Designing a minibinder against a Dysgonomonas DUF4142 protein

A helical surface that mixes oily side chains with acidic and basic ones poses a chemical problem: a binder gains by shielding the former from water, but can pay for burying the latter. The DUF4142 domain-containing protein from Dysgonomonas presents such a site.

Target sequence: MNKFILFCISFTIIFASCKSGNDKDFSNISVLVDEAEVIINKYDNNVQSALDSKKYDYIKVVSQAAMDSSNVKINDLKNLILSPPTEELRISAIAYIKSLQKIINAQELYTTISDTTSTDTAKDLDANFRETVEHAKKMREAYATKLNTLTN

Starting binder, 75 residues: SKVSKKLLKRYKELISRGLDLVDDDEDLIGMLEALVEGMEELMKNPDDISEESVEEQEEFLDEVEEEIEEEEEKQ

Modelled complex:
Amino acid sequence: MNKFILFCISFTIIFASCKSGNDKDFSNISVLVDEAEVIINKYDNNVQSALDSKKYDYIKVVSQAAMDSSNVKINDLKNLILSPPTEELRISAIAYIKSLQKIINAQELYTTISDTTSTDTAKDLDANFRETVEHAKKMREAYATKLNTLTN
Amino acid sequence: SKVSKKLLKRYKELISRGLDLVDDDEDLIGMLEALVEGMEELMKNPDDISEESVEEQEEFLDEVEEEIEEEEEKQ
């Protein structure tokens, strides 16, 4: 039960990057991504606090709150009115936030582990969680690269 | 041109529908990026489009729409 800690590297970034002709569109996207990263960092802290306090049922509550909050950011991204050059960044931003949501789901799945859970099942849940974190890091790199390319 | 406007409208409609489906699935992301790239290319030279290019784009958009309809049915 003590492997719920997320290994995400949280950064504030970077909407302060270089100017282009679509600066407002890029800024509107990057602010929403930054807010989604704040949501996942808060979630990680809430999960750690729940584990430290042995409030395992509370992990479901904080998971649902993080899902709901991040869904608002995805919907805000979908509703932005953007010029065509920024559409690929929007796609990457939504895909990245979806990868963060998979971390939340994988973390919540740990609440199903009990004394009757097999060692193999526990190892599979741990491997899956690590995979969602590594995938989200790759999605973050893809998003940041696309943002840098489009703004430079 | 009227042909380019019709194609552009179709690109925009499929992109909008695709945004409701976006997941971290590489295949879906790639399909949507191809839509956006096709739309951007069309917008660069809208009056410089051959009948062959129109037919190719319509076939591409038909394939994309089919994939989008399949994904929409899963919801």
């Amino acid at each position: 039960m003590n492997k719920f800690i997320l290994f995400c590297i949280s950064f504030t970034i970077i909407f302060a990057s270089c100017k282009s002709g679509n600066d407002k569109d890029f800024s509107n996207i990057s602010v929403l991504v930054d807010e989604a990263e704040v949501i996942i960092n808060k979630y990680d802290n809430n999960v750690q606090s729940a584990l430290d306090s042995k409030k395992y049922d509370y992990i479901k509550v904080v998971s649902q709150a993080a899902m709901d909050s991040s869904n608002v950011k995805i919907n805000d991204l979908k509703n932005l009115i953007l010029s065509p050059p920024t559409e690929e960044l929007r796609i990457s931003a939504i895909a990245y936030i979806k990868s963060l949501q998979k971390i939340i789901n994988a973390q919540e799945l740990y609440t199903t582990i009990s004394d009757t859970t097999s060692t193999d099942t526990a190892k599979d849940l741990d491997a899956n969680f690590r995979e969602t974190v590594e995938h989200a890091k790759k999605m973050r790199e893809a998003y940041a690269t696309k943002l840098n390319t489009l703004t430079n | 041109s009227k042909v380019s406007k019709k194609l552009l409208k179709r690109y925009k409609e499929l992109i909008s529908r695709g945004l409701d489906l976006v997941d971290d699935d590489e295949d879906l992301i790639g399909m949507l990026e191809a839509l956006v790239e096709g739309m951007e290319e069309l917008m660069k030279n809208p009056d410089d489009i051959s009948e062959e290019s129109v037919e190719e784009q319509e076939e591409f958009l038909d394939e994309v729409e089919e994939e989008i309809e399949e994904e929409e049915e899963k919801q």

Each variant is built from and compared with the template, the best design so far, and every change is in the binder. All structures and outcomes here are computed rather than measured, so real binding may differ.

1. What happens with phenylalanine in place of Leu19, which rests on the target's Arg90, and asparagine in place of Asp20, which grazes its Lys78? Predicted affinity falls sharply. Phe19 reaches target Glu87 and Ile91 as well as Arg90, while Asn20 still grazes Lys78. The ring may fit awkwardly, though either change could be responsible.

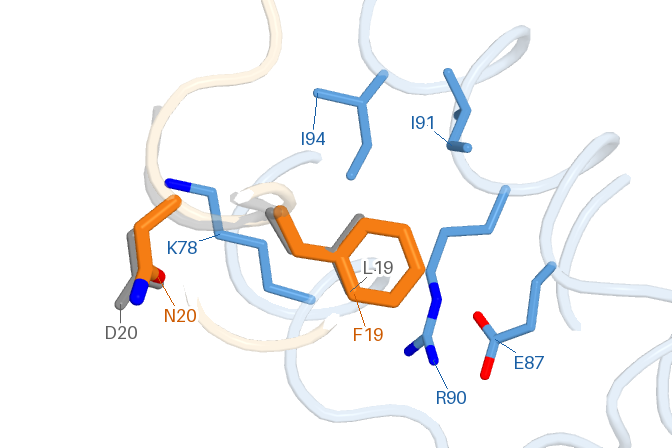
Phenylalanine in place of Leu19 and asparagine in place of Asp20 (old side chains gray, new orange), with target Lys78, Arg90 and Ile91 in blue. The close-ups each come from a single predicted structure, whose polar contacts are dashed; some don't hold up in repeat predictions, and the text doesn't count them.

2. Loop residue Asp24 touches target Ser99 and Met139, forms a salt bridge with Lys102 and hydrogen-bonds to His135. How does phenylalanine in its place fare? Predicted binding is greatly reduced. The binder can no longer be placed reliably, perhaps because a rigid aromatic ring suits this loop poorly.

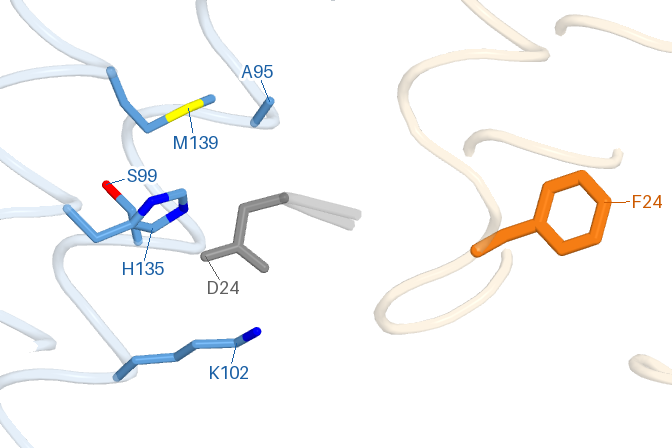
Phenylalanine in place of Asp24, overlaid on the template's pose near target Lys102 and His135.

3. What about isoleucine in place of Glu40, which lies against the target's Pro84 and near its acidic Glu88? The modelled interface improves, and this variant becomes the template. Ile40 keeps the Pro84 contact, probably offering the proline ring a better nonpolar partner, and removing a negative charge may also help.

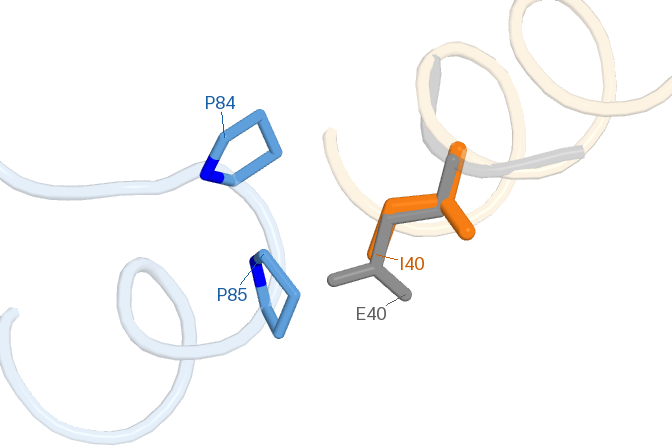
Isoleucine in place of Glu40, beside target Pro84 and Pro85.

4. On the binder's second helix, Leu32 meets target Ile91 and Met43 meets target Pro84. What follows from methionine in place of Leu32 and leucine in place of Met43? Predicted affinity rises, and both changes are kept. The partners stay the same, so the contacts do not explain the gain; a snugger fit is one possibility.

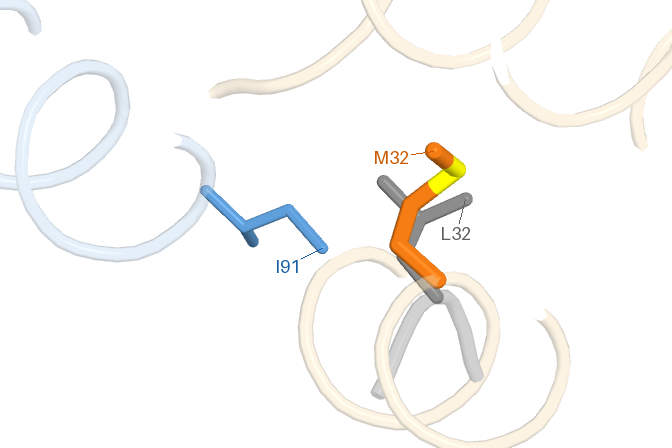
Methionine in place of Leu32, beside target Ile91.

5. What if phenylalanine in place of Leu19, against target Arg90, comes with leucine in place of Glu37, near the like-charged target Glu88? The pair is expected to reduce affinity greatly. Phe19 contacts target Arg90 and Ile94, Leu37 hardly reaches Glu88, and binder Glu33 stops resting on Glu88. A second loss involving Phe19 casts suspicion on the ring without isolating it.

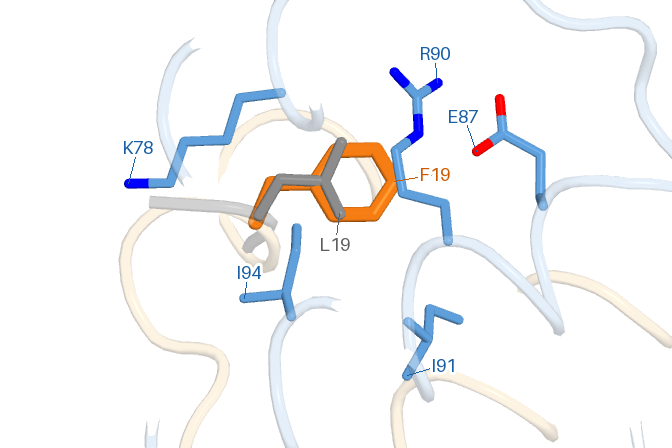
Phenylalanine in place of Leu19, near target Arg90 and Ile94.

6. Leu19 leans on target Arg90, while loop residue Asp23 brushes target Ala95 and Lys98. How do isoleucine in place of Leu19 and methionine in place of Asp23 compare? Predicted binding is reduced. Ile19 adds target Lys78 and Ile91 to its contacts, and Met23 only skims Ala95. Reaching more residues evidently need not mean fitting better.

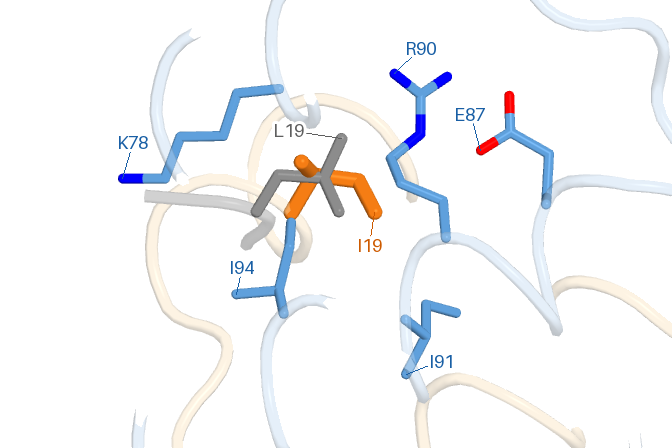
Isoleucine in place of Leu19, near target Lys78, Arg90 and Ile91.

7. What comes of methionine in place of Ile29, on target Ala95, with asparagine in place of Val36, on target Glu87 and Glu88? The modelled interface deteriorates markedly. Met29 adds target Met139, Asn36 trades Glu88 for a hydrogen bond to the target's Pro84 backbone, and binder Ile15 settles against Glu87. That bond may not repay the cost of burying an amide, although Met29 could share the blame.

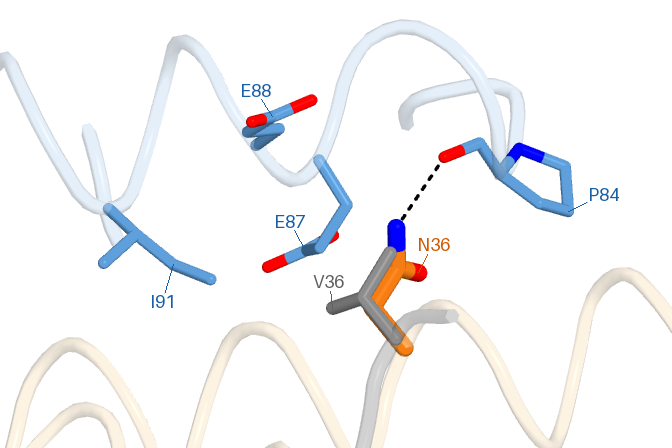
Asparagine in place of Val36, near target Pro84, Glu87 and Glu88.

8. How does glutamate in place of Leu19, against target Arg90, fare alongside methionine in place of Asp23, at the fringe of target Ala95 and Lys98? Predicted affinity falls steeply, and no dependable bound arrangement emerges. Variant 6 also carries Met23 and loses less, suggesting that position 19 needs nonpolar character despite the nearby arginine.

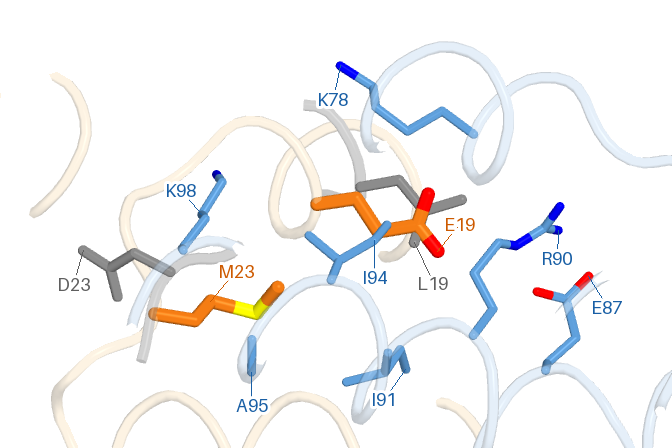
Glutamate in place of Leu19 and methionine in place of Asp23, with target Arg90, Ala95 and Lys98.

9. Ile15, on the first helix, only just reaches target Glu87. What does tyrosine in its place do? It is expected to reduce affinity. Tyr15 hydrogen-bonds to Glu87 and lies against both it and target Ile91, but binder Met39 loses target Pro84. The larger side chain may disturb the seating of the second helix.

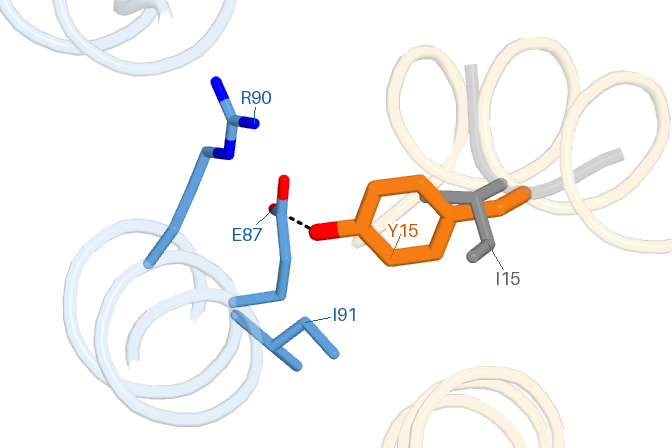
Tyrosine in place of Ile15, near target Glu87, Arg90 and Ile91.

10. What of arginine in place of Val36, against target Glu87 and Glu88, with glutamate in place of Ile40, against target Pro84? Predicted binding is severely reduced, and the binder's position becomes uncertain. Arginine complements those glutamates in charge but may be too long for valine's space, and the isoleucine is lost as well.

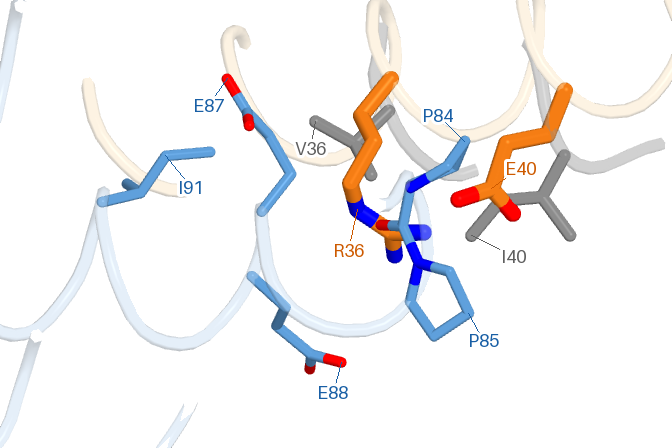
Arginine in place of Val36 and glutamate in place of Ile40, with target Pro84, Glu87 and Glu88.

11. Glu55, on the third helix, has no lasting contact with the target. Does lysine in its place matter? Predicted binding is essentially unchanged, and the template stays. Lys55 finds no steady partner either, which probably explains why reversing the charge does so little.

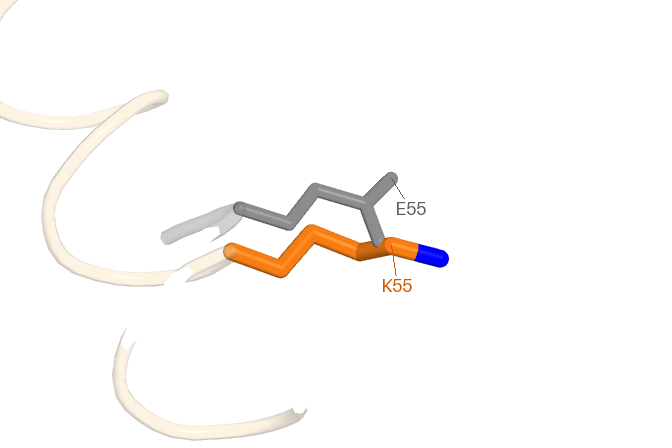
Lysine in place of Glu55, with no target residue close enough to show.

12. What does glutamate in place of Ile40, on target Pro84, do alone? Predicted affinity falls. Glu40 still touches the proline, so the nature of that contact seems to count. The loss is smaller than in variant 10, implying that Arg36 does harm of its own there.

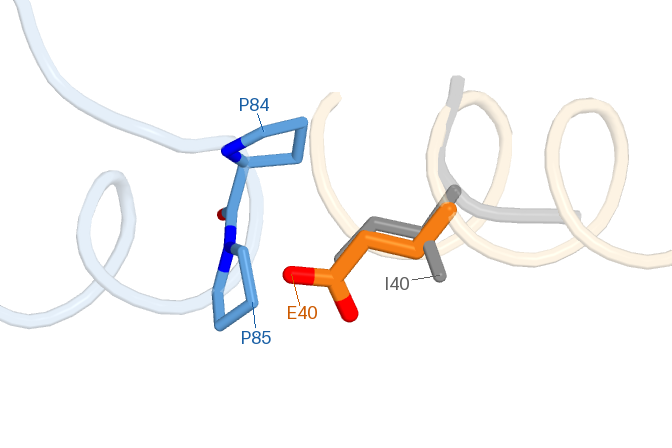
Glutamate in place of Ile40, beside target Pro84 and Pro85.

13. Asp24 bonds with target Lys102 and His135, while Glu33 sits against target Glu88 and pairs with Lys146. What results from leucine in place of Asp24 and aspartate in place of Glu33? Predicted binding is improved, and both changes enter the template. Leu24 shifts to target Ala95, and Asp33 keeps the glutamate's partners. Binder Val22 releases target Ile94 and Ala95, while Leu19 gains target Ile91, Ile94 and a backbone hydrogen bond to Lys98. A resettled loop may explain the gain, but neither change is tested alone.

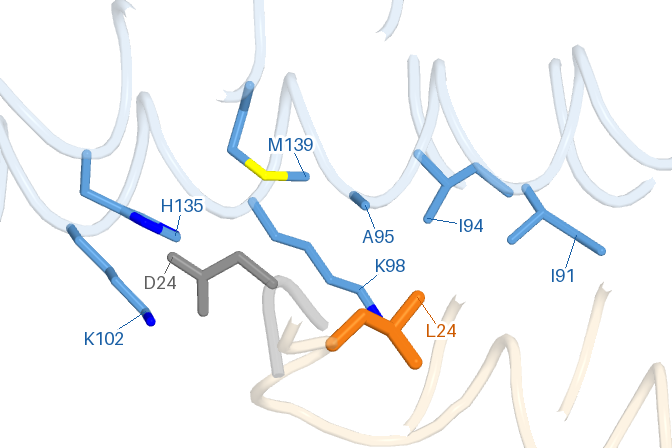
Leucine in place of Asp24, near target Ala95, Lys98 and Lys102.

14. Asp20 now forms a salt bridge with target Lys78, and Ile29 covers target Ile91, Ala95 and Met139. What happens with threonine in place of Asp20 and lysine in place of Ile29? The modelled interface deteriorates badly, leaving no trustworthy placement. Putting a charge on a nonpolar patch and removing an ion pair are both plausible causes.

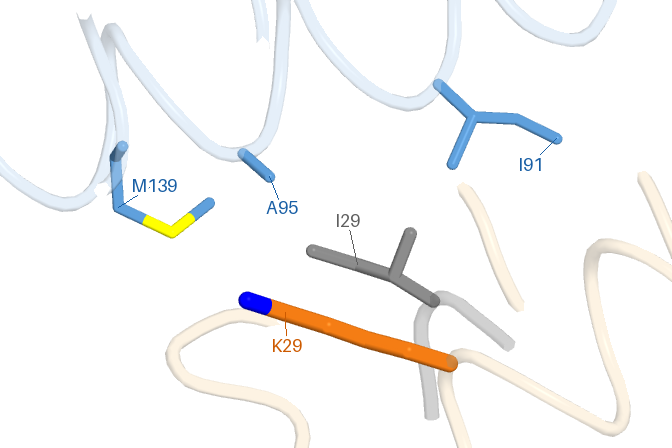
Lysine in place of Ile29, overlaid on the template's pose near target Ile91, Ala95 and Met139.

15. What about phenylalanine in place of Leu21, whose backbone hydrogen-bonds to target Lys98, and isoleucine in place of Val22, which grazes that lysine? Predicted affinity falls a long way. Ile22 covers target Ile91, Ile94 and Ala95, while Phe21 scarcely meets Lys98. Binder Leu19 loses Ile91 and its bond to Lys98, and Asp23 loses a salt bridge to target Lys102. The loop seems to shift, with its new contacts failing to offset these losses.

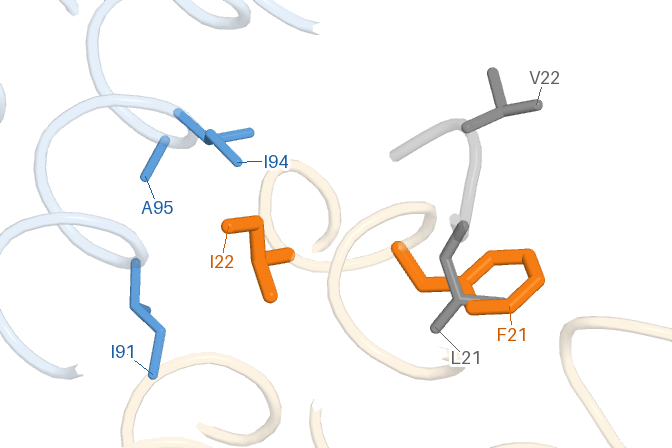
Phenylalanine in place of Leu21 and isoleucine in place of Val22, with the template overlaid on the new pose near target Ile91, Ile94 and Ala95.

16. How does histidine in place of Leu24, on target Ala95, fare with methionine in place of Asp33, which touches target Glu88 and pairs with Lys146? Together they are expected to reduce affinity substantially. His24 meets target Lys102 and His135, and Met33 meets target Glu88 and Ile91. The Lys146 salt bridge disappears, as do the backbone bonds from binder Leu19 and Leu21 to target Lys98, although Val22 gains one. Either loss could contribute.

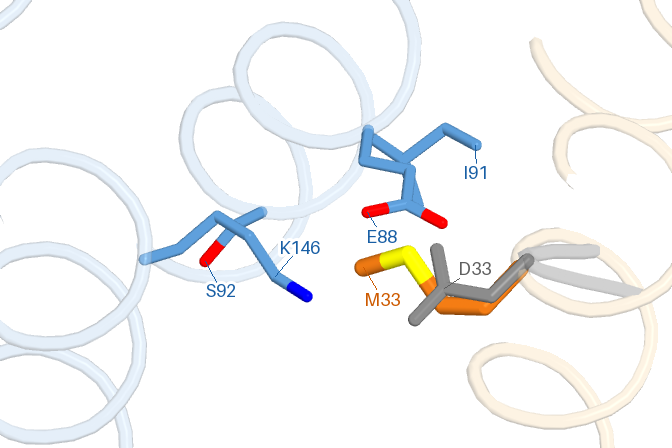
Methionine in place of Asp33, near target Glu88, Ile91 and Lys146.

The best design overall is variant 13, whose predicted binding is greatly improved over the start. It carries Leu24, Met32, Asp33, Ile40 and Leu43, and its interface is modelled with confidence.

Final sequence: SKVSKKLLKRYKELISRGLDLVDLDEDLIGMMDALVEGMIELLKNPDDISEESVEEQEEFLDEVEEEIEEEEEKQ

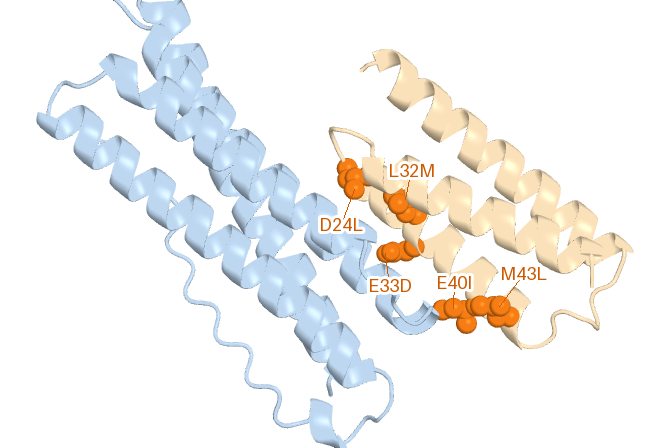
The final complex, with the target pale blue, the binder pale orange and side chains that differ from the start as orange spheres.

For this target, the predictions favor a binder face of medium-sized nonpolar side chains. Binder Leu19, Leu24, Ile29 and Met32 together cover the target's Ile91, Ile94, Ala95 and Met139. Compact Val36 lies against target Glu87 and Glu88, and Ile40 and Leu43 meet target Pro84. The preference for isoleucine over glutamate at position 40 is the best supported, since it holds in both directions.

Around this face, the favored design pairs binder Asp20, Asp23 and Asp33 with target Lys78, Lys102 and Lys146, respectively, and offers target Lys98 the backbone of residues 19 and 21.

The predictions argue against tyrosine at binder position 15, phenylalanine at 24, glutamate at 19 and arginine at 36. Less certainly, because the changes come in pairs, they also disfavor phenylalanine at 19, extra bulk at 21 and 22, lysine at 29, asparagine at 36 and removal of the three aspartates. An added contact is a poor guide by itself, especially when it costs one elsewhere.